Designing a minibinder against a bacterial winged helix-turn-helix regulator

An arginine that hydrogen-bonds to the backbone of a binder loop is the landmark of this site on a bacterial winged helix-turn-helix transcriptional regulator. The binder is a helical protein of 82 residues. All structures and outcomes here come from computation, and none from experiment.

Target sequence: MHGFQVISDPVRRRIIEILAEGEASAGDVGQIIGEEFQLSQPGVSQHLKVLRDNGFVAVRADGARRLYRIVPGPLREIDNWLERYRALWEKPLSALGEELRRSRPHADEDQPGHPAT

Starting binder: SRGREVLREILKAIIGSTALDSELFMKIIKLYMSVLETGDADEAIEALKRLAKENEGDKRAADMIKYLIGLFEELKKAIEAQ

That arginine is target Arg13, and the loop joins binder helices 1 and 2. These helices lie against a largely hydrophobic target surface that includes Phe4, Trp81, Leu82 and Trp89. Each design is made from the best one so far, called the template.

Design 1. Consider L7A, which is predicted to improve binding greatly. In binder helix 1, alanine rests against target Trp89 as leucine does. New contacts form elsewhere: binder Arg8 reaches target Leu82, and binder Tyr32 and Leu36 reach target Trp81. The smaller side chain probably lets both helices settle more snugly. This design becomes the template.

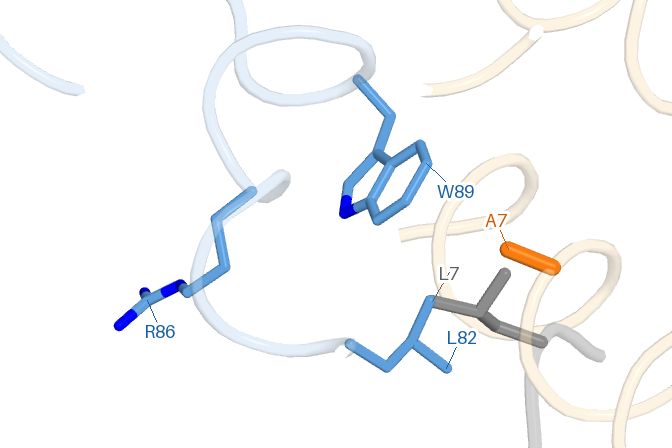
The L7A edit, with the old side chain in gray, the new one in orange, and target Leu82, Arg86 and Trp89 in blue. These views use one predicted model apiece and draw its polar contacts as dashes; the text goes by what most predictions agree on, which may be fewer bonds.

Design 2. Predicted affinity following S22H, with the template as reference, decreases. Ser22, early in binder helix 2, lies against target Ser8 and hydrogen-bonds to its backbone. Histidine still bonds to Ser8, but no longer through that backbone, and binder Thr18 loses contact with target Arg14. A small hydroxyl may suit this close approach better than a ring. Ser22 stays.

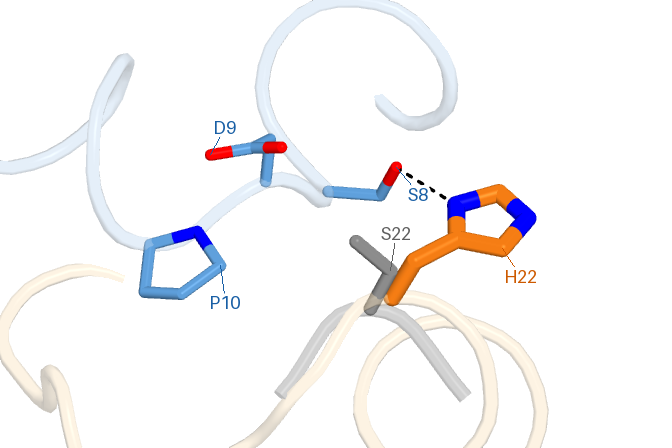
The S22H edit beside target Ser8, Asp9 and Pro10.

Design 3. In comparison to the template, the binder carrying R8T shows a loss of predicted affinity. Arg8 in binder helix 1 does two jobs: it forms a salt bridge with target Asp79 and leans on target Leu82. Threonine, short and neutral, does neither and only grazes target Arg86, which plausibly explains the loss. Arg8 stays.

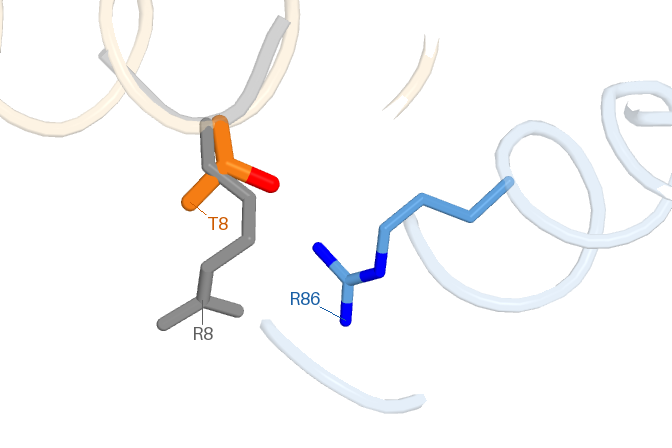
The R8T edit near target Arg86, with the old binder overlaid on the new pose.

Design 4. Consider Y32F, which is expected to leave binding about the same. Removing the hydroxyl from this ring in binder helix 2 preserves its contact with target Trp81 and adds one with Leu82. The hydroxyl thus seems to contribute little against these nonpolar neighbours. With no clear gain, the template keeps Tyr32.

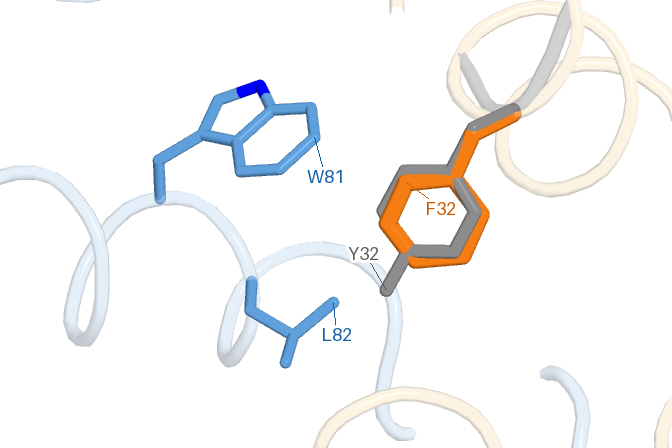
The Y32F edit beside target Trp81 and Leu82.

Design 5. Following L36G and G39Y together, modelled affinity decreases sharply. Leu36 in binder helix 2 nestles among target Trp81, Leu82, Tyr85 and Trp89, whereas glycine merely skims Leu88 and Trp89. In the following loop, Gly39 hardly reaches target Leu88, while tyrosine lies against Leu88 and Trp89 and bonds to the backbone of Leu88 and Lys91. Binder Arg8 also loses its salt bridge. The new loop contacts probably cannot repay the loss of a central leucine, although the edits are not tested separately. Neither is kept.

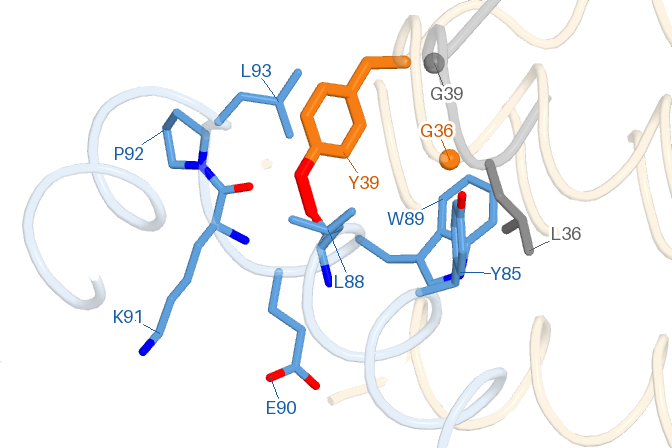
The L36G and G39Y edits with nearby target residues, including Tyr85, Leu88, Trp89 and Lys91.

Design 6. Compared with the template, the binder carrying G3Y and T18L shows a large loss of predicted affinity. In the template, Gly3 of binder helix 1 just brushes target Trp89, and Thr18 in the loop sits against target Arg14 and Phe37. The variant cannot be placed reliably on the target, so its contacts are unknown. Either larger side chain might crowd the interface, and both are dropped.

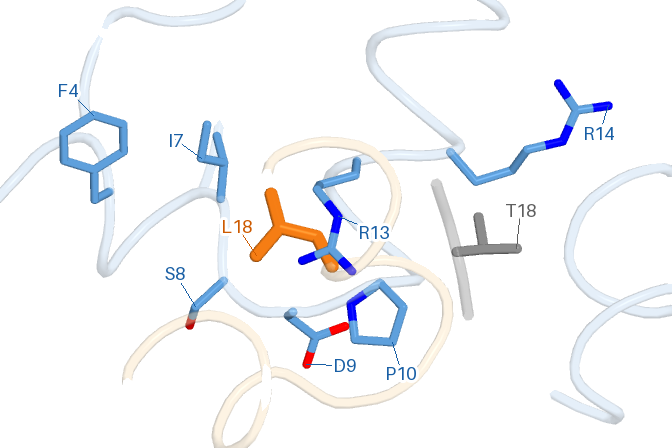
The T18L edit, overlaid on the template's pose, with target residues including Pro10, Arg13 and Arg14.

Design 7. Consider L20E, which is predicted to worsen binding greatly. Binder Leu20 hydrogen-bonds to target Arg13 through its backbone, and with glutamate no dependable model of the complex emerges. An acid near an arginine looks attractive, but a backbone bond depends on the shape of the loop, which leucine may help to hold. Leu20 stays.

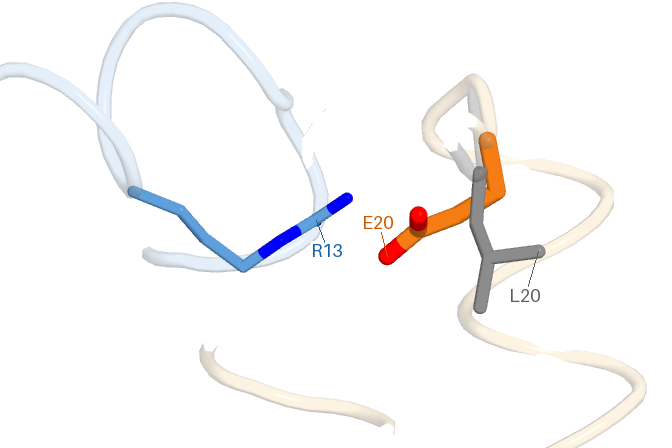
The L20E edit near target Arg13, with the variant overlaid on the template's pose.

Design 8. Computed affinity following R8L falls far below that of the template. Leucine keeps the arginine's contact with target Leu82 but cannot pair with target Asp79. Read alongside design 3, this suggests that the charge at binder position 8 matters and that hydrophobic contact alone is no substitute. The edit is dropped.

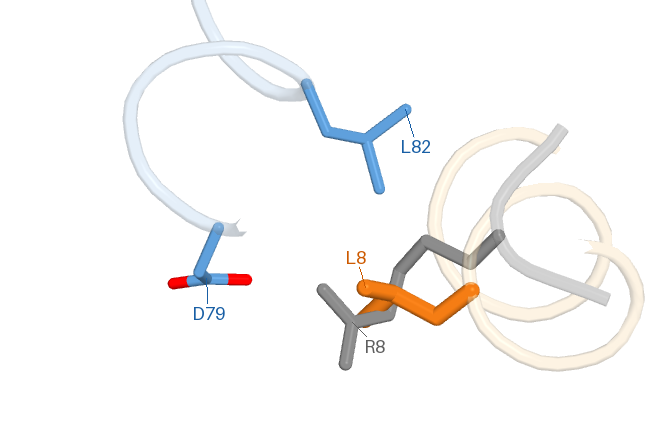
The R8L edit beside target Asp79 and Leu82.

Design 9. In comparison to the template, the binder carrying A7L and I29V shows a large predicted loss of affinity. Leucine at position 7 touches target Arg86 as well as Trp89, but binder Arg8 loses target Leu82 and binder Tyr32 shifts from target Trp81 to Leu82. In helix 2, valine meets target Phe4 as isoleucine does. Since A7L reverses design 1, it is the likely cause, and the effect of I29V remains unclear. Neither is kept.

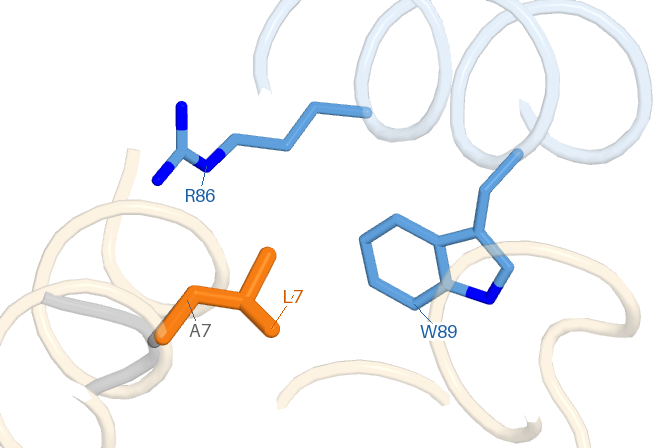
The A7L edit near target Arg86 and Trp89, with the old binder overlaid on the new pose.

Design 10. Consider I14M with D21E, a pair predicted to improve binding. Ile14 in binder helix 1 scarcely meets target Arg13, whereas Met14 hydrogen-bonds to it through the binder backbone. Loop position 21 stays at the fringe of target Ser8 and Pro10. Binder Ala7 gains target Leu82 and binder Thr18 gains target Pro10, while binder Phe25 loses target Phe4 and Ile7. Unbranched methionine may ease the backbone toward the arginine, but neither edit can be credited alone. Both enter the template.

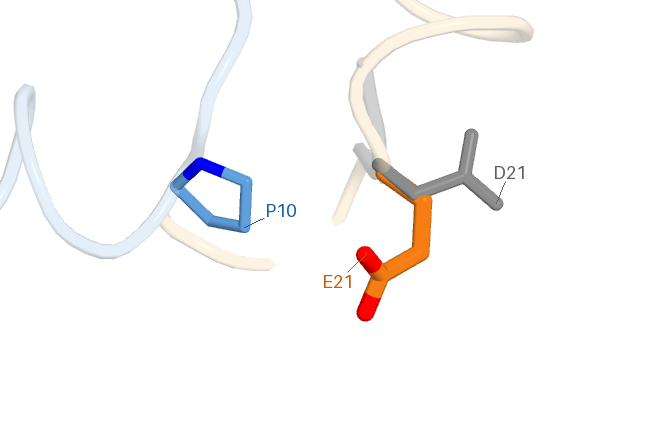
The D21E edit beside target Pro10.

Design 11. Expected affinity following R8L and G39M, with the new template as reference, decreases. Methionine in the binder loop reaches target Trp89, where glycine only brushes Leu88. Leucine at position 8, however, gives up the salt bridge to target Asp79 and most of the contact with Leu82, which binder Ala7 also loses. Design 8 points to R8L as the probable cost. Both edits are dropped.

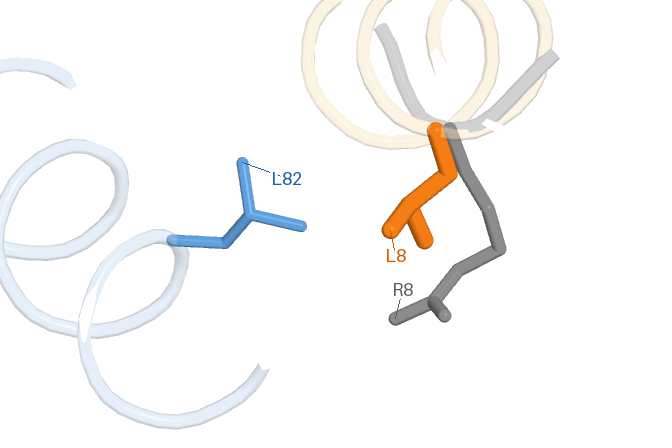
The R8L edit near target Leu82, with the old binder overlaid on the new pose.

Design 12. Against the template, the binder carrying E21F shows a large loss of modelled affinity. Binder Glu21 makes only glancing contact with target Ser8 and Pro10, and the variant has no trustworthy bound arrangement, so contacts do not explain the result. One possibility is that a bulky nonpolar ring disturbs a loop that accommodates either acid. Glu21 stays.

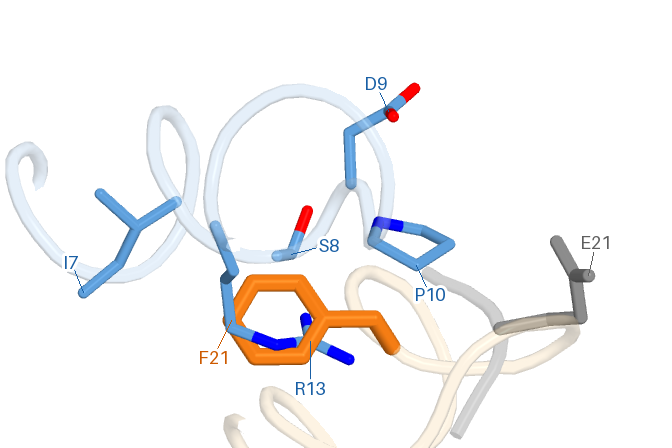
The E21F edit, overlaid on the template's pose, with target residues including Ser8, Pro10 and Arg13.

Design 13. Consider G3V with T18V, a pair expected to worsen binding. Binder Val18, similar in shape to threonine, keeps the contacts with target Pro10, Arg14 and Phe37. Val3 engages target Trp89 more fully than glycine, but binder Arg4 and Ala7 both lose that ring, and Ala7 loses target Leu82. A new hydrogen bond joins binder Glu37 to target Tyr85. Bulk at position 3 may displace helix 1, though losing the threonine hydroxyl could also matter. Neither edit is kept.

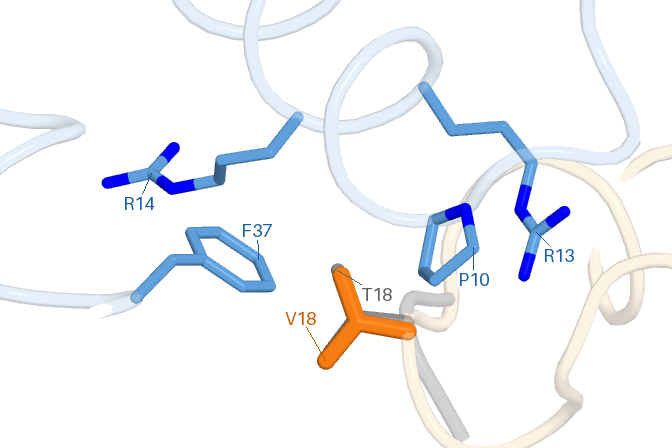
The T18V edit among target Pro10, Arg13, Arg14 and Phe37.

Design 14. Predicted affinity following A7F decreases relative to the template. Binder Ala7 touches both target Leu82 and Trp89, while phenylalanine touches only Trp89. Binder Arg4 and Leu75 lose that tryptophan, and binder Tyr32 again slips from target Trp81 to Leu82. As with leucine, a large side chain here appears to take room that its neighbours need. Ala7 stays.

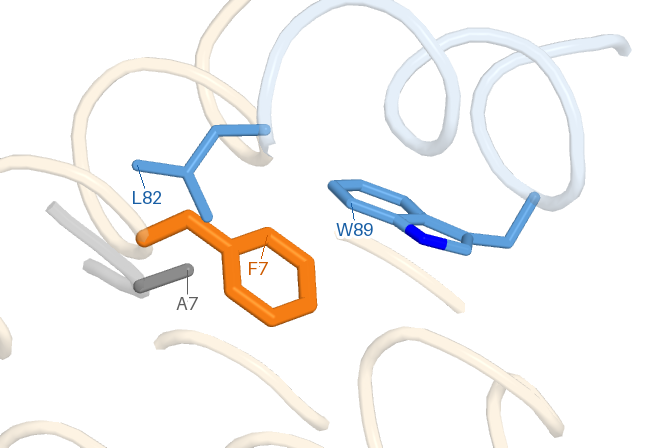
The A7F edit beside target Leu82 and Trp89.

Design 15. In comparison to the template, the binder carrying M33E shows a gain in predicted affinity. Glutamate in binder helix 2 keeps methionine's contacts with target Met1 and Trp81. Binder Leu11 gains target Trp81 and Leu82, and binder Phe25 regains target Phe4, while binder Thr18 loses target Pro10. No new salt bridge appears, so the benefit may come from better seating of the nearby hydrophobic residues. Glu33 enters the template.

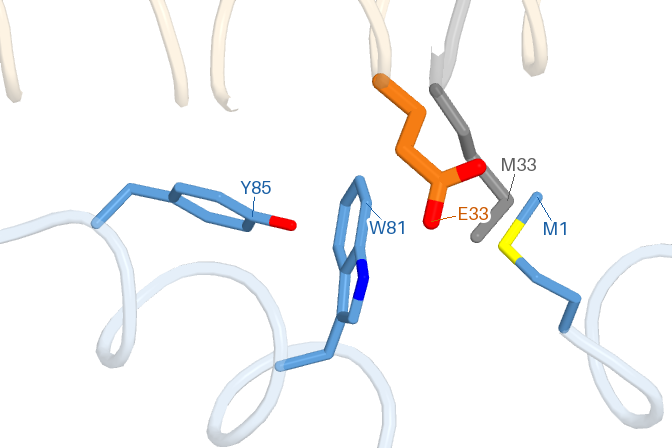
The M33E edit among target Met1, Trp81 and Tyr85.

Design 16. Consider E33Y, which is predicted to worsen binding greatly. Tyrosine keeps the contact with target Trp81 and adds a hydrogen bond to Tyr85, but loses Met1. Binder Leu11 also parts from target Trp81, and binder Leu75 from target Trp89. The rigid ring probably fits less well than flexible glutamate or methionine, despite the added bond. Glu33 stays.

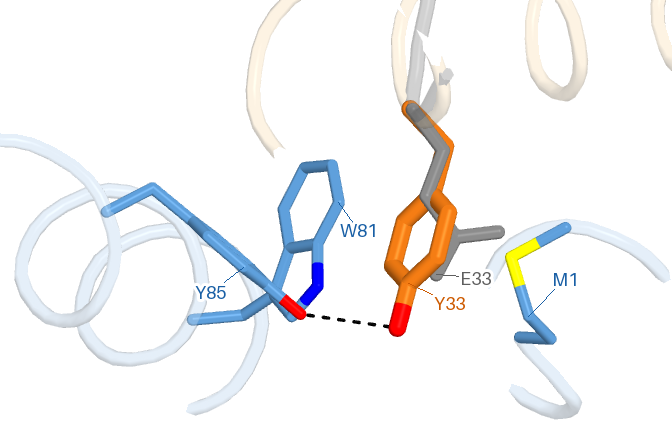
The E33Y edit among target Met1, Trp81 and Tyr85.

Design 15 is the best of the series. It carries L7A, I14M, D21E and M33E, its interface is modelled with confidence, and it is predicted to bind far better than the starting binder.

Final binder: SRGREVAREILKAMIGSTALESELFMKIIKLYESVLETGDADEAIEALKRLAKENEGDKRAADMIKYLIGLFEELKKAIEAQ

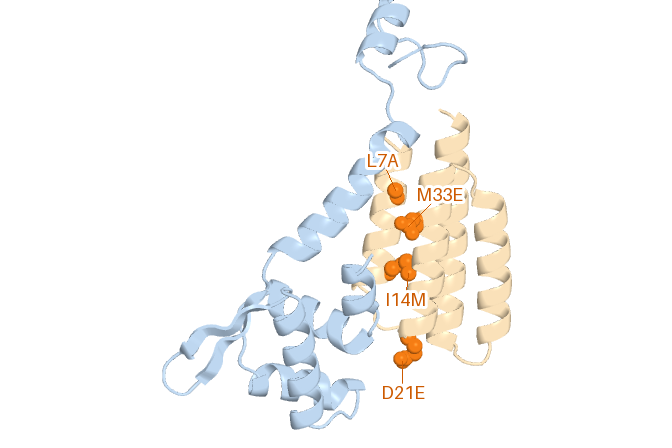
The whole final complex, with the target in pale blue, the binder in pale orange, and side chains that differ from the start as orange spheres.

What does this target want from a binder? Along binder helix 1, the predictions favor a small alanine at position 7 against target Leu82 and Trp89, and an arginine at position 8 to pair with target Asp79. Binder Leu11 adds hydrophobic contact with target Phe4, Trp81 and Leu82. Around target Arg13, they favor backbone hydrogen bonds from binder positions 14, 17 and 20, in a segment that carries Met14, Thr18, Leu20 and an acid at 21.

Along binder helix 2, the predictions favor serine at 22 to bond with the target backbone, either tyrosine or phenylalanine at 32, glutamate at 33, and leucine at 36 among the target's aromatic rings. Binder Phe25, Met26 and Ile29 cover target Phe4, though none is varied alone. The predictions disfavor bulk at 7, loss of the positive charge at 8, glutamate at 20, and rings at 21, 22 or 33. Paired edits also cast doubt on enlarging position 3 or stripping the side chain from 36.